# Designing a minibinder against a Bacillales Toprim domain protein

The target is a Toprim domain protein from Bacillales.

Target sequence: MQKVIIVEGKTDQRRLEEVLAEPVTFLLTHGTLGEEELLRRLLPYEREDVYIFVDADEPGNRLRRLLGRWFPRAKHLYTRKIYREIAHTPLAYLARVLDEAHFAVREEWLLAWERKVNGKERGRRRRRGRNRHFDEEEGSEGRGT

Starting minibinder sequence: MDLVFLTQSGGKAFFKVKLKDNFTEEKLKKFVKEFAKKYKAKVKLFPLPGEYYLIKVESKEKSKKLVKLFEKAYKKAQ

The predicted pose of the binder on its target:
Amino acid sequence: MQKVIIVEGKTDQRRLEEVLAEPVTFLLTHGTLGEEELLRRLLPYEREDVYIFVDADEPGNRLRRLLGRWFPRAKHLYTRKIYREIAHTPLAYLARVLDEAHFAVREEWLLAWERKVNGKERGRRRRRGRNRHFDEEEGSEGRGT
Amino acid sequence: MDLVFLTQSGGKAFFKVKLKDNFTEEKLKKFVKEFAKKYKAKVKLFPLPGEYYLIKVESKEKSKKLVKLFEKAYKKAQ
């Protein structure tokens, strides 16, 4: 059983590949494909270890619901609403998302995330906003509630 | 039931089915041919891994009736 990530486009795939340290099969929805073509392309992978990772916007949410119906056992990965697209999501953040989902990720991106968190603690004494800011970032698990 | 409805749009309905020892590929092909003729429908089969098929059913009839009709006919063909 292979790991499969469904994303919207090639740029999303390339972004994730910069972080991943293992082979992953990517399936692209291409944004404008009709339901018939999506079924024919994606359904052959139903029995694989499927992950749905689409953009954090309204079209992405509709696509996620559709795919969730076709792949009821699929796992869901999320970027943050403020980034909107995987292609515009910081690589260190994507590394955290993928690592929490048990993908092998390149260690430099996990270290970059750790340095970003620690840098906030050191850089701004006045705010010390580490406690609230960390809670929000630590709450970056899947939104499938 | 080994027949799973997936979606419908514009007079088209899509199903997934798993072949069994008592319902082979040959029986499936016969069933869809008979259904297509009886109800003036177009039915296409697309093979999937693991002895599954994607079934596309198309008719000018109301798509809601089409789904129920196909499911009922499939159950009787078992």

All structures and binding effects here are computational predictions, and none was measured.

## Strands 1 and 3 of the binder

What happens when the starting binder takes F46->A in strand 3 and Y52->H in strand 4? The variant ranks far worse and has no reliable pose. Binder F46 lay against target R40, while Y52 only grazed target R47. Alanine offers little to cover arginine's long side chain, a plausible cause, though neither change is tested alone.

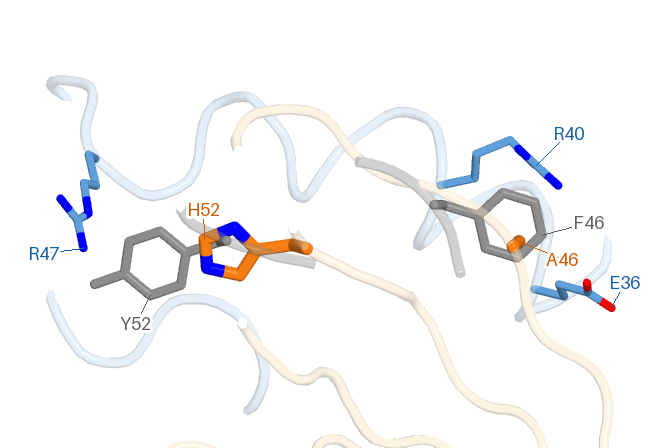
F46->A and Y52->H with target E36, R40 and R47; close-ups show old side chains in gray, new ones in orange and target residues in blue. These views use one predicted model apiece and draw its polar contacts as dashes; only those that persist from model to model count as bonds in the text.

How does the starting design respond to T7->I in strand 1 with L48->Y in strand 3? Predicted affinity falls sharply, and the placement becomes uncertain. Binder T7 hydrogen-bonded to target E35 and rested on W70, and binder L48 sat against target L43 and P44. Isoleucine removes a bonding hydroxyl, while tyrosine brings one to a nonpolar patch.

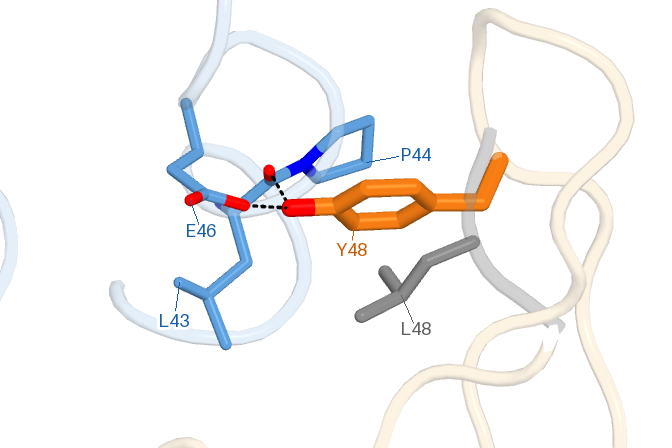
L48->Y with target L43, P44 and E46.

What does L48->Y do on its own? It too ranks far worse than the start, with no dependable pose. This change could therefore account for the previous result, leaving isoleucine at 7 unjudged. Tyrosine's length or polar tip may fit poorly against target L43 and P44.

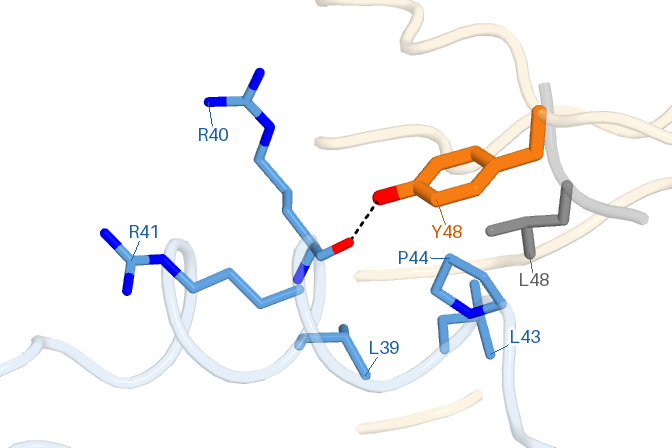
L48->Y with target L39, R40, R41, L43 and P44.

And if strand 1 takes T7->S and Q8->D? The pair is predicted to strengthen binding greatly, and this variant becomes the running best. Binder S7 keeps the hydrogen bond to target E35 and adds one to W70. Binder D8 only brushes E35, where Q8 had no lasting contact, but binder S9 now hydrogen-bonds to E35 and F14 packs against it. Shedding threonine's methyl may let the hydroxyl settle between its partners, though the credit belongs to both changes together.

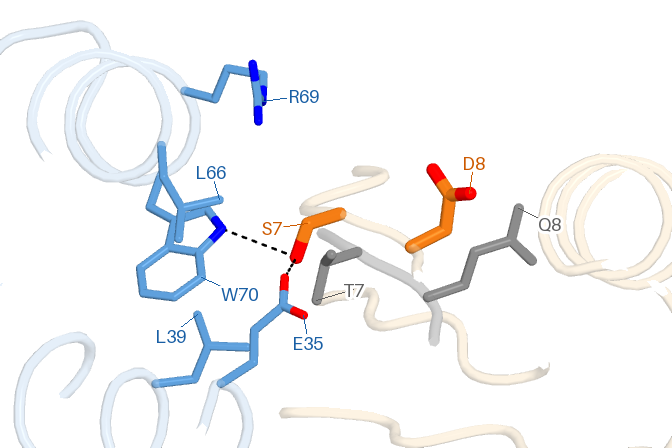
T7->S and Q8->D with target E35, L39, L66, R69 and W70.

## The face over target E36, L39 and R40

With S7 and D8 in place, what follows from F46->N? The variant ranks far worse. The binder's phenylalanine covered target E36 and R40, whereas asparagine reaches only R40. A new salt bridge from binder K44 to target E36 does not compensate, suggesting that a broad surface across these side chains matters.

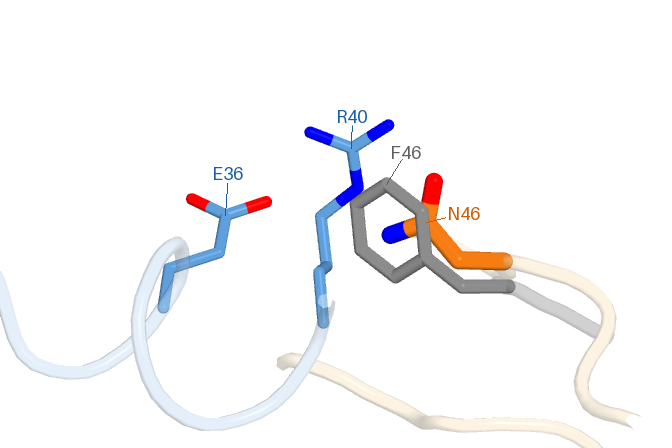
F46->N with target E36 and R40.

How does F46->Q fare alongside L54->K in strand 4? Predicted affinity drops steeply, and no pose can be trusted. The binder gives up both its ring over target E36 and R40 and its leucine against target L39. Lysine also brings positive charge near target R40, so either change could be responsible.

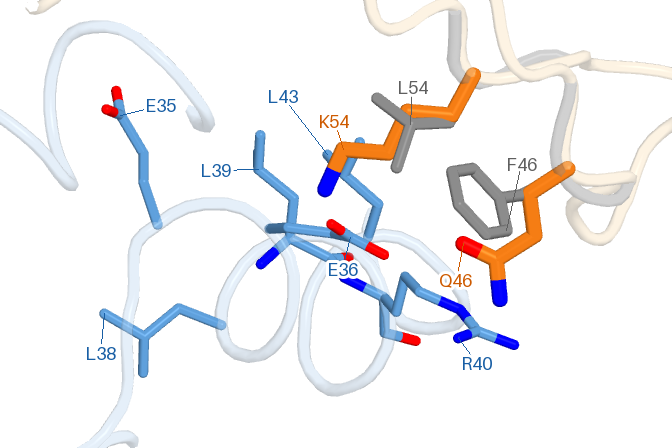
L54->K and F46->Q, overlaid on the earlier design's pose, with target E35, E36, L38, L39, R40 and L43.

What about the opposite charge, L54->E, alone? This is predicted to weaken binding greatly, again without a reliable pose. Glutamate might seem a partner for target R40, but binder L54 rested on target L39. The likely lesson is that this site needs hydrophobic contact, since burying a charge costs it favorable contacts with water.

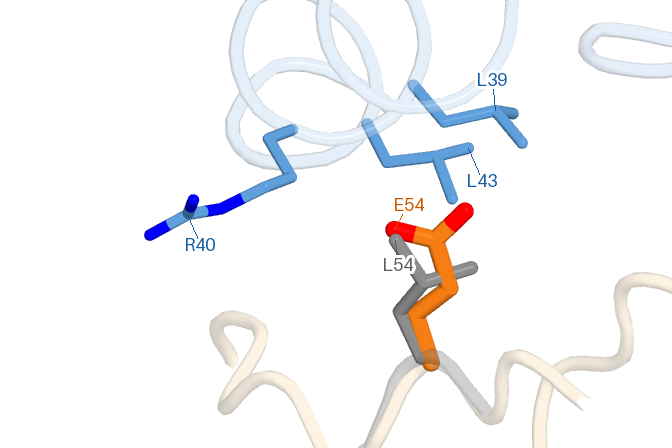
L54->E, overlaid on the earlier design's pose, with target L39, R40 and L43.

## The loop and the flanks of the sheet

Does P49->I, in the loop after strand 3, alter the ranking? The variant ranks far worse. Binder position 49 touches target P44 both before and after, so the contacts do not explain the drop. Proline restricts the backbone and may hold the loop in a useful shape.

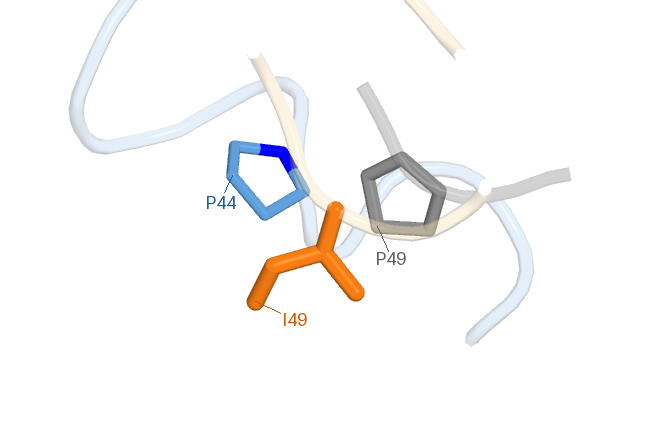
P49->I with target P44.

Back in strand 1, what comes of S7->R? Predicted affinity falls a long way, and the binder has no convincing placement. Arginine could in principle pair with target E35, but it is probably too large for the spot where serine bonded to both E35 and W70.

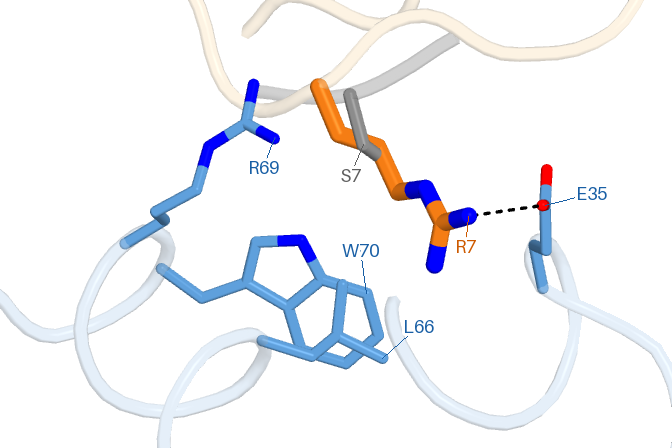
S7->R with target E35, L66, R69 and W70.

Where do F46->M and Y52->W leave the design? It ranks worse than the running best. Binder M46 still covers target E36 and R40, and W52, like the tyrosine, barely reaches target R47. Binder K44 gains a salt bridge to target E36, while binder S9 loses its hydrogen bond to E35. Flexible methionine may be an imperfect substitute for a ring, but its effect cannot be separated from tryptophan's.

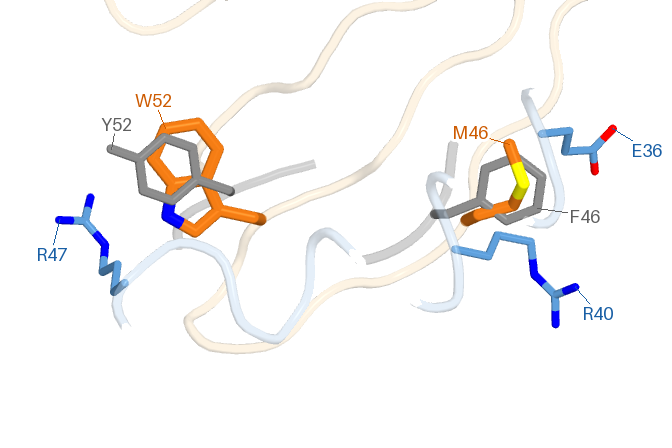
F46->M and Y52->W with target E36, R40 and R47.

How does the binder take S7->D? The change is predicted to weaken binding severely and leaves the pose in doubt. Aspartate is small, but it lacks the hydroxyl that serine can donate to target E35, and the two acids probably repel. Together with the arginine result, this points to a small, neutral hydrogen-bonding side chain.

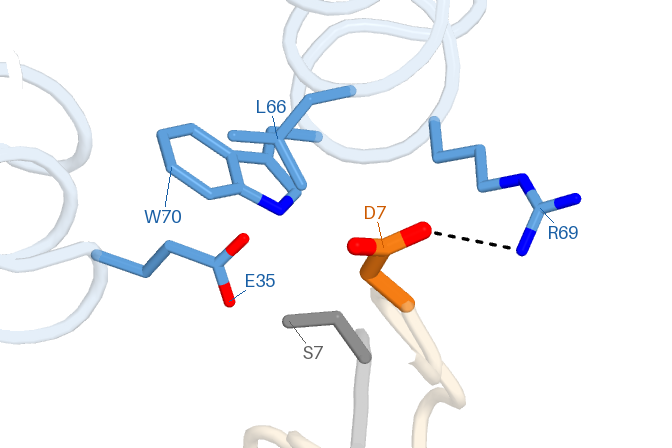
S7->D with target E35, L66, R69 and W70.

## Around target E36

What is the effect of K56->R in strand 4? Predicted affinity falls. Arginine keeps lysine's packing and salt bridge with target E36. Binder K12 gains a bridge to E36, and binder L6 a backbone hydrogen bond to target W70. However, the binder loses the S7 bond to W70 and the S9 and F14 contacts with target E35. The bulkier group may push the sheet out of its preferred position.

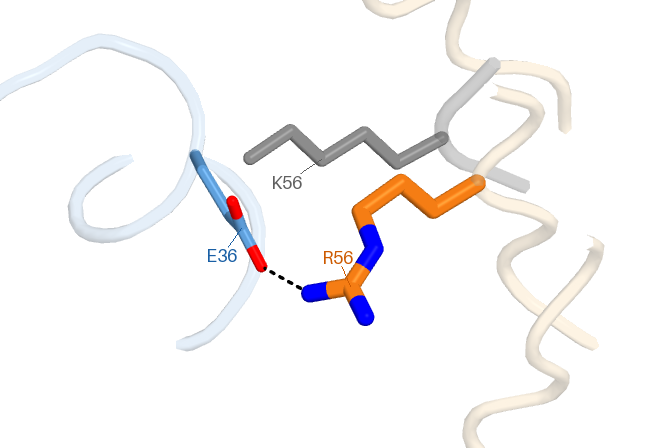
K56->R with target E36.

And K56->A at the same position? This variant ranks better and becomes the running best. Alanine still touches target E36, and although it cannot form a salt bridge, binder K44 now supplies one. With arginine ranking worse and alanine better, the inference is that a small residue suits position 56 while a neighbor provides the charge.

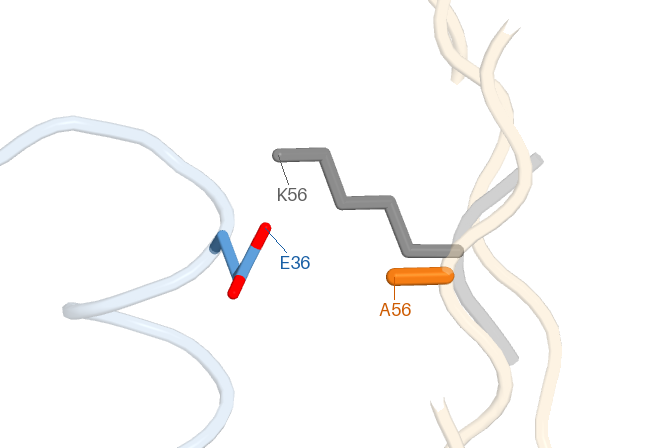
K56->A with target E36.

With A56 carried forward, what do K44->R and F46->Y in strand 3 bring? Predicted affinity rises, making this the new running best. Binder R44 keeps the salt bridge to target E36, though not lysine's packing. Binder Y46 still covers target E36 and R40 and adds a hydrogen bond to E36. Binder K12 also bridges to E36, while binder S9 loses its bond to target E35. Keeping the ring and adding a donor looks well suited to this acid, but neither change is isolated.

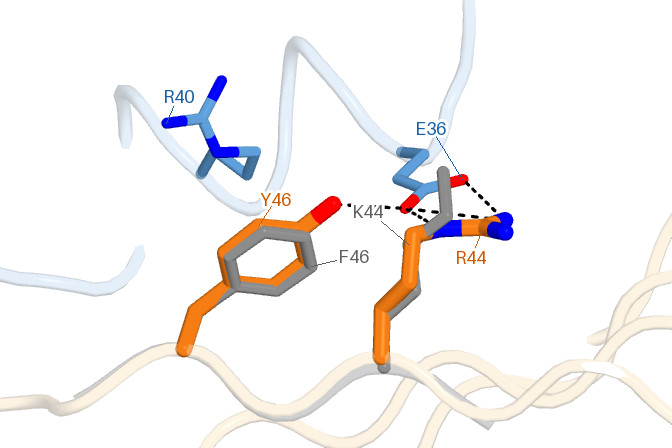
F46->Y and K44->R with target E36 and R40.

## Strand 1 and the contacts across the sheet

How does that design handle L6->F in strand 1 with R44->D? The variant ranks far worse, with no trustworthy pose. Binder L6 packed against target L39, and its backbone hydrogen-bonded to target R69. A ring may crowd that site, while aspartate at 44 replaces a partner for target E36 with a like charge. Either could explain the result.

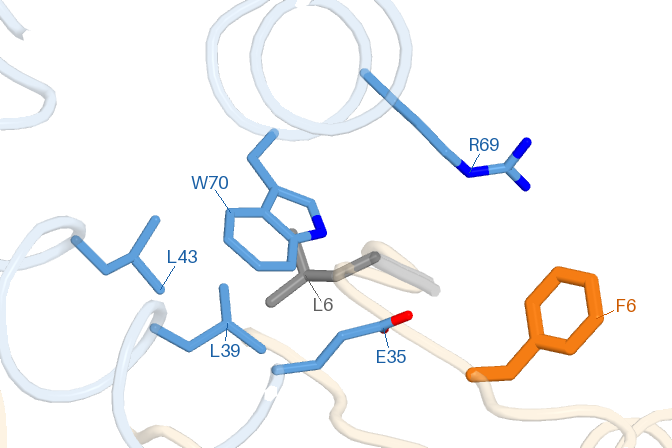
L6->F, overlaid on the earlier design's pose, with target E35, L39, L43, R69 and W70.

What results from F5->Y with L48->F? The ranking is essentially unchanged, and the running best stays. Either ring at binder position 5 only skims target R69. Binder F48 keeps the contacts with target L43 and P44 and reaches target E46, and binder S9 regains its bond to E35. The tolerance for phenylalanine hints that tyrosine's hydroxyl was the earlier problem at 48, although the rest of the binder has changed since.

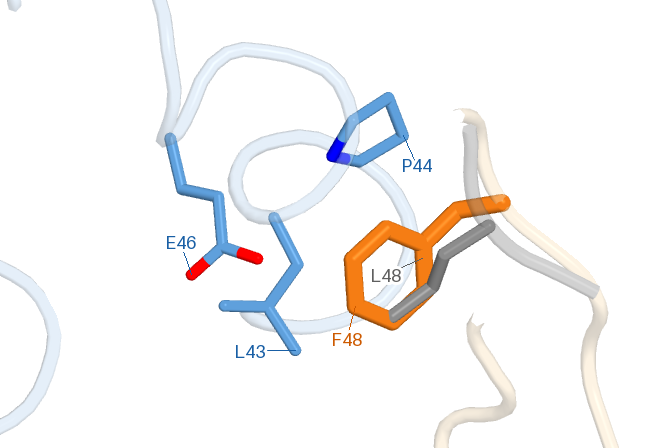
L48->F with target L43, P44 and E46.

Does S9->N in strand 1 make a difference? Predicted affinity stays about level, so the change is not kept. Binder N9 hydrogen-bonds to target E35 and packs against it, where serine made only glancing contact. The new bond may simply replace bonds to water, with little net benefit.

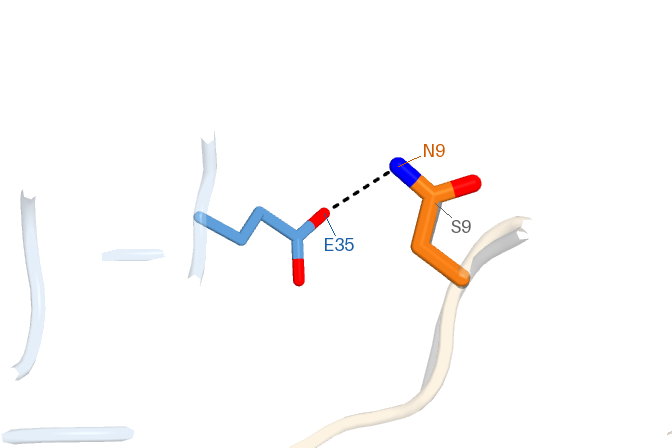
S9->N with target E35.

What happens with L6->A and P49->L together? They are predicted to weaken binding greatly, and the placement is unreliable. Alanine removes most of the binder side chain that met target L39. Leucine replaces the proline against target P44, a position where isoleucine already did poorly. Both losses are plausible causes.

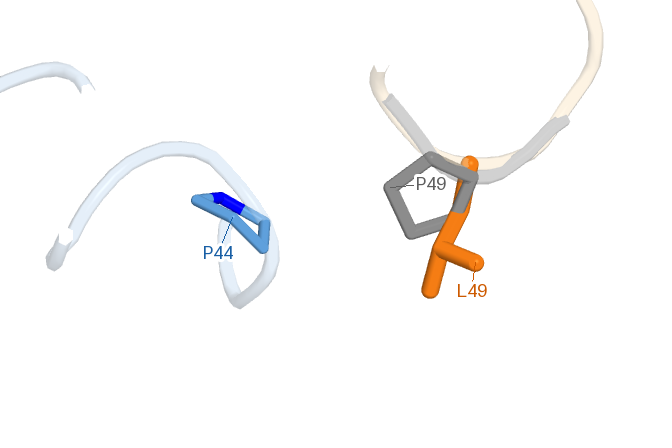
P49->L, overlaid on the earlier design's pose, with target P44.

How does L6->Y fare alone? It ranks far worse. The binder shifts, and Y6 has no lasting contact with the target. Binder V4 now meets target L39, and F5 meets target E35 and L66, but binder S7 loses its bonds to E35 and W70, and F14 leaves E35. Tyrosine apparently cannot fit where leucine did. With the paired alanine and phenylalanine results, this suggests that position 6 needs a closely matched size.

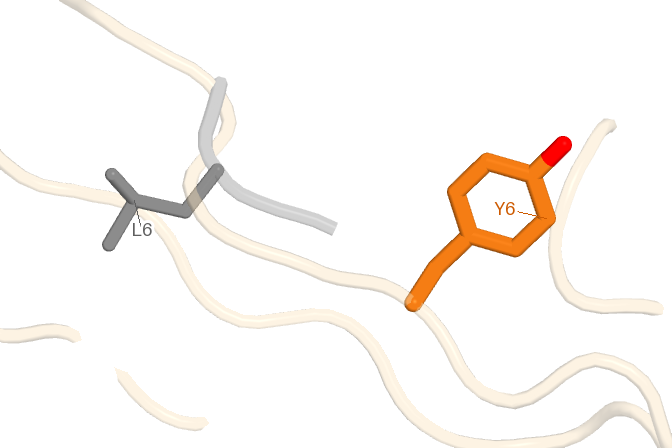
L6->Y, with the old binder overlaid on the new pose and no target residue near enough to draw.

## The interface as a whole

The overall best design carries T7->S, Q8->D, K44->R, F46->Y and K56->A. It ranks far better than the start, and its interface is predicted with confidence.

Final sequence: MDLVFLSDSGGKAFFKVKLKDNFTEEKLKKFVKEFAKKYKAKVRLYPLPGEYYLIAVESKEKSKKLVKLFEKAYKKAQ

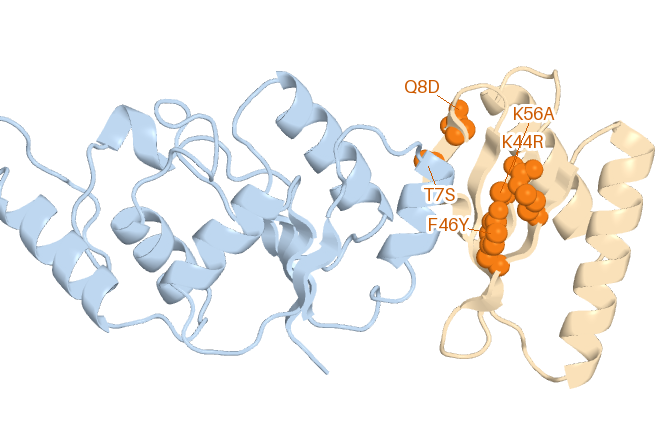
The final complex, with the target in pale blue, the binder in pale orange and side chains that differ from the start as orange spheres.

The predictions favor a binder sheet that lays fitted hydrophobic side chains over target L39, L43 and P44. Binder L6, F14 and L54 meet L39, with the L6 backbone also bonding to target R69. Binder L48 covers L43 and P44, where phenylalanine appears tolerated, and binder P49 rests on P44.

Around that patch, the predictions favor specific polar partners. Binder position 7 suits a small hydroxyl between target E35 and W70. Position 46 suits an aromatic ring over target E36 and R40, with tyrosine also bonding to E36. Positive binder residues at 12 and 44 pair with E36 beside a small residue at 56, and binder K16 pairs with target E46.

The predictions argue against charge at binder positions 7 and 54, tyrosine at 6 or 48, small polar residues at 46, arginine at 56 and replacement of P49. Extra contacts at the rim, as with binder N9, bring no clear predicted gain.